# Mutational analysis of a minibinder against flagellar FliJ

The target is the bacterial flagellar protein FliJ.

Target sequence: MSKPFEFQLEKVLEYREQLEEQAKGALALAKAARETQAARVTALEEQLRKHLLTENTSHSSANDMWLWRQYKDALTQDLSVERVNLNTLELKLQRCRTEAVERSKEKKLLEKLKATQAKKHHDEENARQEKENDEMATLRYKSQNF

Starting binder sequence: SDDDDDDKEELFKLLMKILFELKKSGDGDPKELAAVLKILMEFFPDKVDYKVLKKMYKKVKKIMNQ

Backbone model:
Amino acid sequence: MSKPFEFQLEKVLEYREQLEEQAKGALALAKAARETQAARVTALEEQLRKHLLTENTSHSSANDMWLWRQYKDALTQDLSVERVNLNTLELKLQRCRTEAVERSKEKKLLEKLKATQAKKHHDEENARQEKENDEMATLRYKSQNF
Amino acid sequence: SDDDDDDKEELFKLLMKILFELKKSGDGDPKELAAVLKILMEFFPDKVDYKVLKKMYKKVKKIMNQ
């Protein structure tokens, strides 16, 4: 009859699993926010590129040149702001990645410890069962000879 | 490196971190404290003051047995 294995740090492992899941959730949110902002920056970059291509075809008057320049400057200013926002999100993403890696490492260390103790328990139960089997074989041998 | 010594060093650091977290919170389960101390004494006797850990372990075991 084998005894079940019980890991003494099971609640500690469960807490570390929760911390890992929280860090992975935060990482996923940071990735999504960064990708959304990257798309905004890319759209503004494309708008500016297309506007710059119209420079020679939009200047039929001094007012047209002035309006062209005002819109160019507005796009350039918006792009500068959105790039700063993207850089902020990239820094947050890097912090979330570092946290997720650390939490995953901590959980895996405890999982490895649990596996080591489970194997020790299993080996001890097998040794106990083999001793019991040998004792039963000895009793049968003695009863047959007497 | 994939060296077993690196894994052991990281496990030691984690167990010490957990030990201090359990003591600091005041909510630490005596069974969990005893388990961390026992593992530290079994696997890392050279890295910690064994006499101090043994005294702490005996105190925690008394609390668990009352």

All structures and binding effects described here are computed predictions, not measurements.

Step 1. The starting design, the first baseline, receives L15V/E21Q/V36W. Binder L15 grazes target L9, V36 packs against it, and E21 forms a salt bridge with target R16. The mutations are predicted to worsen binding greatly and are discarded. No reliable bound structure emerges. Tryptophan may be too bulky beside L9, and glutamine gives up the charge that pairs with R16.

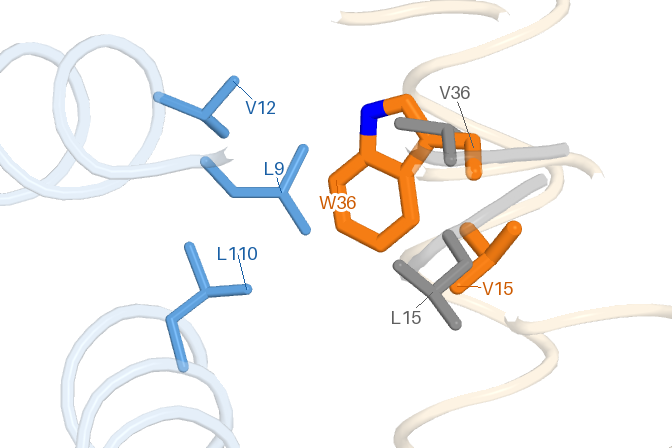
V36W and L15V near target L9, V12 and L110, with old side chains gray, new ones orange and target residues blue. The close-ups each come from a single predicted structure, whose polar contacts are dashed; the text goes by what most predictions agree on, which may be fewer bonds.

Step 2. L11A/F43I changes two binder residues that rest on target L113. The pair sharply weakens predicted binding and is dropped. The binder can no longer be placed with confidence, possibly because the smaller side chains leave L113 poorly covered.

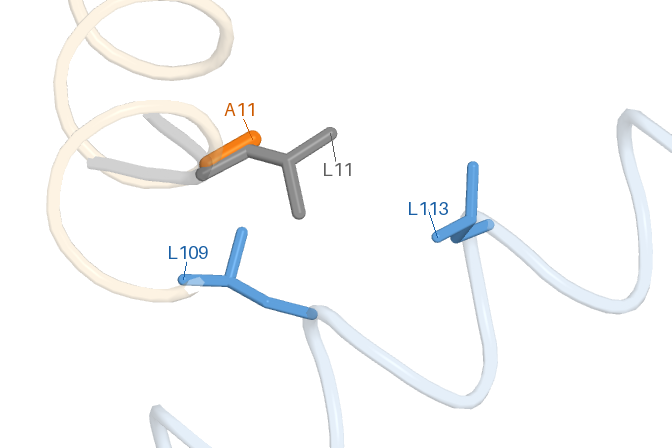
L11A near target L109 and L113.

Step 3. E10A/K51P replaces binder E10, which lies against target L109, and K51, a third-helix residue with no lasting target contact. The predicted affinity exceeds that of the baseline, and both mutations are kept. A10 still packs against L109, while P51 makes no persistent contact. Removing a charge beside a leucine may help, but the contacts do not explain the gain.

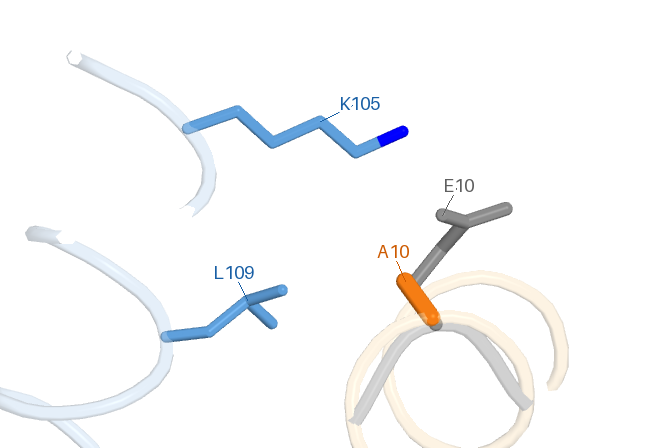
E10A near target K105 and L109.

Step 4. L14T/E42K alters binder L14, which sits against target E106, L109 and L110, and E42, which pairs with target K120 in the baseline. With these mutations, the binder is expected to bind far more loosely, so neither is kept. Its placement is uncertain. Threonine probably covers the two leucines poorly, and lysine may repel K120.

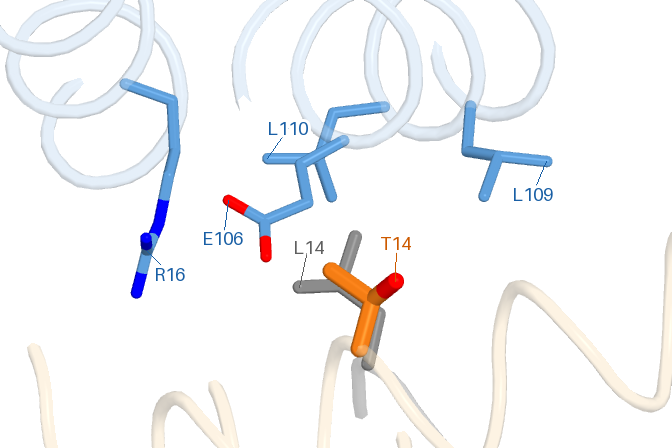
L14T near target R16, E106, L109 and L110.

Step 5. L14F/E42K puts an aromatic ring where binder L14 meets target E106, L109 and L110, and again reverses the charge facing target K120. Predicted binding is much worse, and the baseline stands. No dependable complex results. The ring may crowd the site, although K42, shared with step 4, could account for both losses.

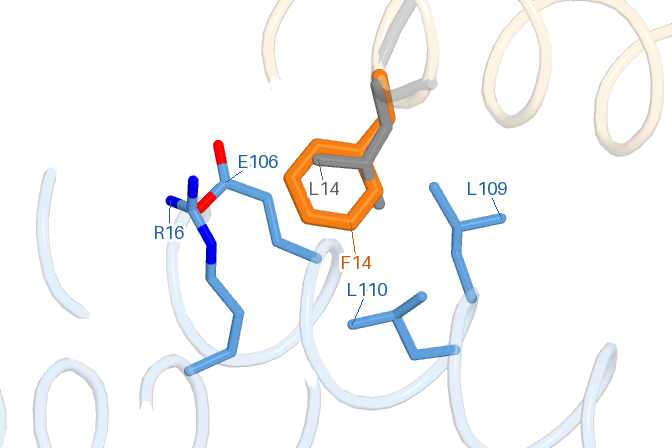
L14F near target R16, E106, L109 and L110.

Step 6. L14M/A35D/E42D changes the same two binder positions along with A35, which rests on target Q8 and L9. The set greatly weakens computed binding and is rejected. The binding mode is unresolved. M14 stays hydrophobic and D42 stays acidic, so the new charge beside nonpolar L9 is a plausible cause, though altered shape may also matter.

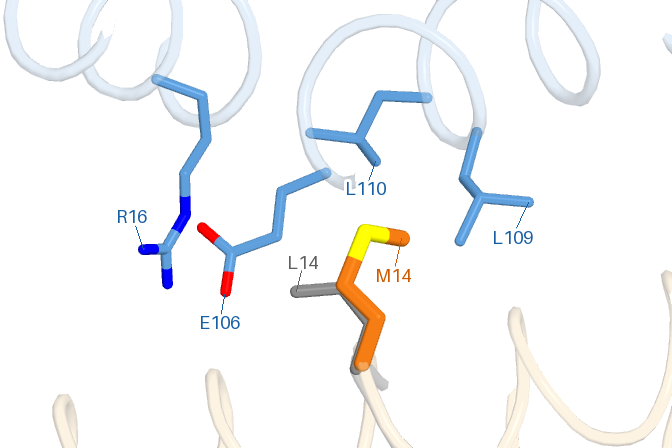
L14M near target R16, E106, L109 and L110.

Step 7. L14R/I18L/F43Y alters binder L14 at target E106, L109 and L110, I18 at target V12 and L110, and F43 at target L113. The predicted affinity trails far behind that of the baseline, which is retained. No trustworthy arrangement is found. Placing a charged arginine against leucines is probably costly, but its effect cannot be separated from the others.

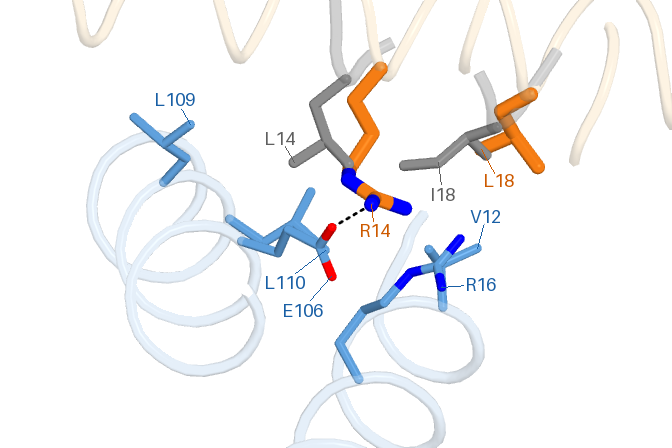
L14R and I18L near target V12, R16, E106, L109 and L110.

Step 8. L14I/K31Y/E32D revisits binder L14, beside target L109 and L110, and changes K31, which lacks a regular partner, and E32, which leans on target V12. Once mutated, the binder is modelled as binding far more loosely, and the variant is dropped. Its contacts cannot be assigned reliably. Isoleucine branches nearer the backbone than leucine and may fit poorly, while aspartate may fall short of V12.

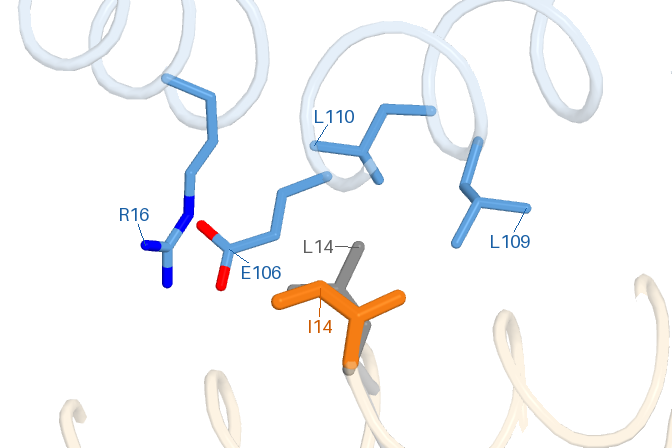
L14I near target R16, E106, L109 and L110.

Step 9. L11N/I18F replaces binder L11, now only brushing target L109, and I18, which contacts target V12 and L110. The pair is predicted to worsen binding severely and is discarded. The model settles on no convincing complex. Asparagine may destabilize the binder's first helix, and phenylalanine may be too large for the space at V12 and L110.

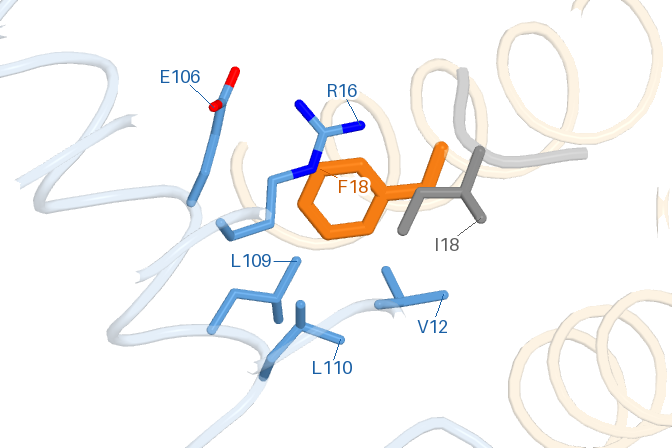
I18F near target V12, R16, E106, L109 and L110.

Step 10. D7K/E21D/F43V changes binder D7 and E21, salt-bridged to target K112 and R16 respectively, and F43, which covers target L113. The set sharply weakens predicted binding and is not kept. Both bridges disappear: K7 only grazes target L109, and D21 scarcely reaches R16. V43 loses L113, and binder I18 loses target L110. Reversed charge at position 7 and shorter reach at 21 and 43 are the likely causes.

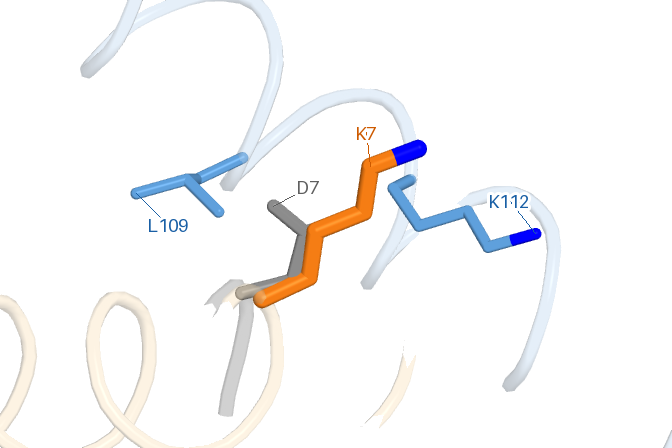
D7K near target L109 and K112.

Step 11. L14E/K17R/A35R alters binder L14 and K17, which meet target E106 through packing and a salt bridge respectively, and A35, at target Q8 and L9. K17 also lies near the like charges of target R16 and R103. Computed affinity falls far below that of the baseline, which stays in place. The bound geometry is uncertain. Charges at positions 14 and 35 probably suit the neighboring target leucines poorly.

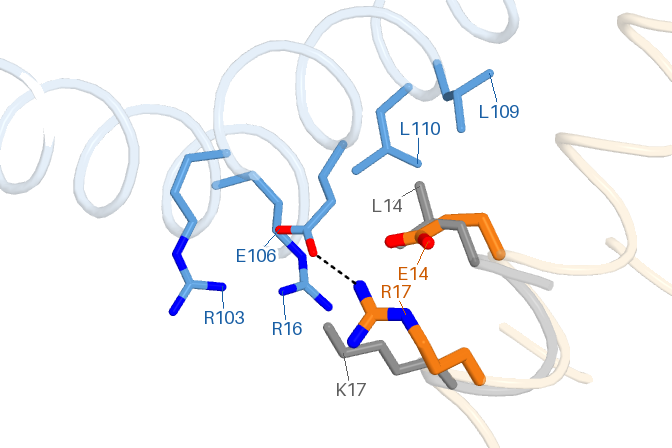
L14E and K17R near target R16, R103, E106, L109 and L110.

Step 12. D3F/K23M changes binder D3, in the N-terminal loop, and K23, in the first helix, neither of which consistently touches the target. The resulting binder is predicted to bind more tightly and becomes the baseline. F3 packs against target K112, L113 and T116, and binder D2 gains a backbone hydrogen bond to K112. M23 finds no stable partner, so the added nonpolar coverage from F3 is the likelier explanation, although it is not tested alone.

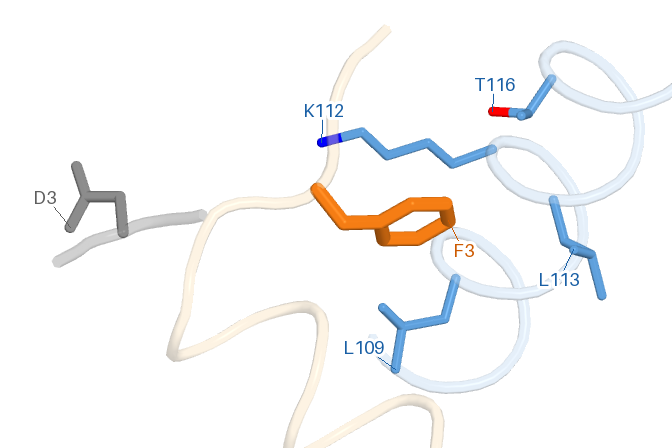
D3F near target L109, K112, L113 and T116, with the old binder superimposed on the new pose.

Step 13. K17Y/A35G replaces binder K17, bridged to target E106, and A35, which lies on target Q8 and L9. The pair is expected to worsen binding and is dropped. Y17 merely skims target R16, and G35 keeps only faint contact with Q8 and L9. Losing the bridge and the alanine methyl group may outweigh any relief of repulsion from target R16 and R103.

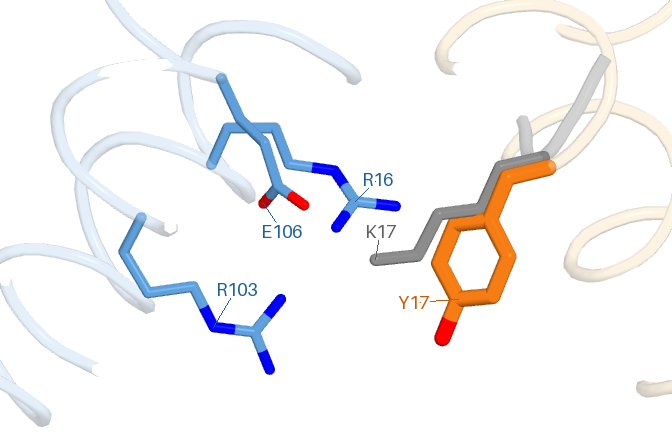
K17Y near target R16, R103 and E106.

Step 14. L15M/E42Y alters binder L15, in light contact with target L9, and E42, paired with target K120. It leaves predicted binding about unchanged, and the baseline stands. M15 and binder E32 now pack against L9, and binder K31 against target Q8. However, the K120 bridge is gone, binder I18 loses target L110, and binder I39 loses L9. These changes may cancel, which suggests that the bridge is not indispensable.

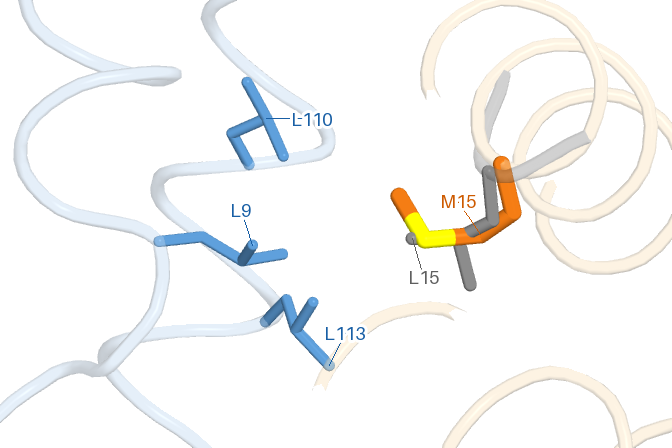
L15M near target L9, L110 and L113.

Step 15. D7E/I39Y/F43Y changes binder D7, paired with target K112, I39, on target L9 and L113, and F43, also on L113. The predicted affinity exceeds that of the baseline, and all three are carried forward. E7 keeps the bridge and adds packing against K112. Y39 retains both leucine contacts and reaches target F7 and Q117, while Y43 stays on L113 and hydrogen-bonds to Q117. Binder E32 gains L9, and A10 loses target L109. Extending side chains while preserving their original interactions probably helps, though no single mutation can be credited.

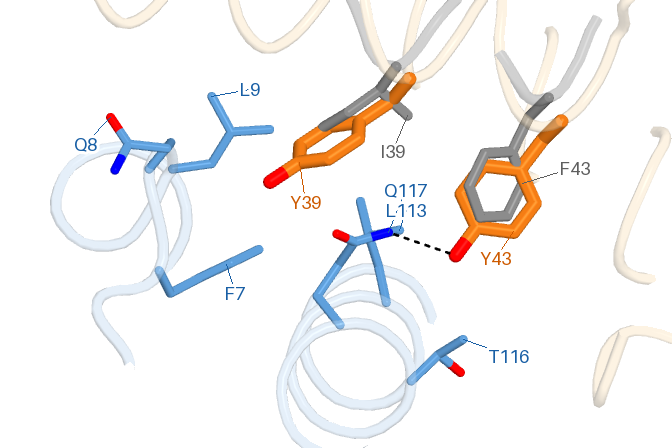
I39Y and F43Y near target F7, Q8, L9, L113, T116 and Q117.

Step 16. K17Q/A35L/E42L replaces binder K17 and E42, bridged to target E106 and K120 respectively, and A35, at target Q8 and L9. With these mutations, the binder is predicted to bind far more loosely, and they are rejected. Both bridges vanish, with Q17 only brushing target R16, R103 and E106. L35 still meets Q8 and L9, and binder Y39 gains hydrogen bonds to target Q8 and Q117. Binder E32 and V36 lose L9, however, and I18 loses target L110. The larger L35 may displace neighboring packing, compounding the loss of charge pairs.

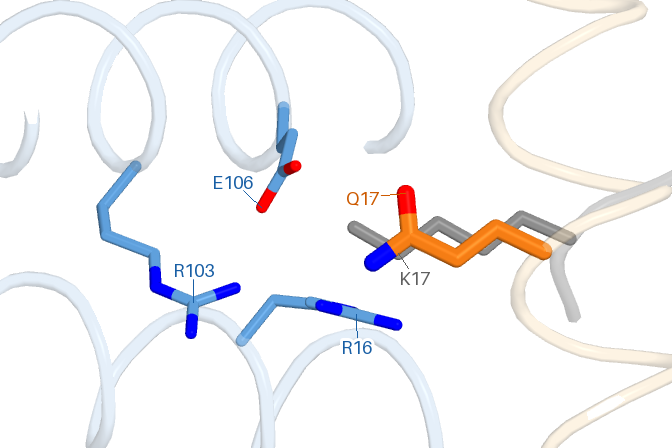
K17Q near target R16, R103 and E106.

The best design is the baseline from step 15, carrying D3F/D7E/E10A/K23M/I39Y/F43Y/K51P. It is predicted to bind far better than the starting design, and its interface is modelled with confidence.

Final binder sequence: SDFDDDEKEALFKLLMKILFELMKSGDGDPKELAAVLKYLMEYFPDKVDYPVLKKMYKKVKKIMNQ

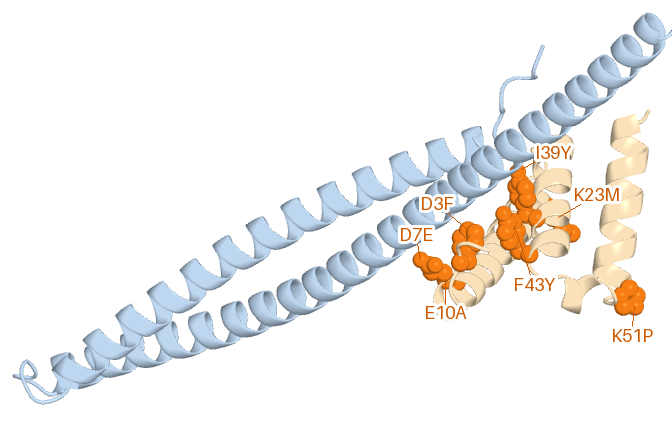
The final complex, with the target pale blue, the binder pale orange and side chains that differ from the start as orange spheres.

The predictions favor a binder that covers target L9, V12, L109, L110 and L113 with closely fitting nonpolar side chains: leucine at binder position 14, isoleucine at 18, alanine at 35 and valine at 36. They also favor aromatics around target L113, with phenylalanine at binder position 3 and tyrosines at 39 and 43 that reach target Q117. Around this core, they favor complementary charges, pairing binder E7, K17 and E21 with target K112, E106 and R16 respectively. The bridge from binder E42 to target K120 appears more replaceable.

The predictions disfavor replacing binder L14, adding charge or bulk at 35, shrinking 43, and breaking several salt bridges at once. Every step combines mutations, so these preferences for individual positions remain inferences.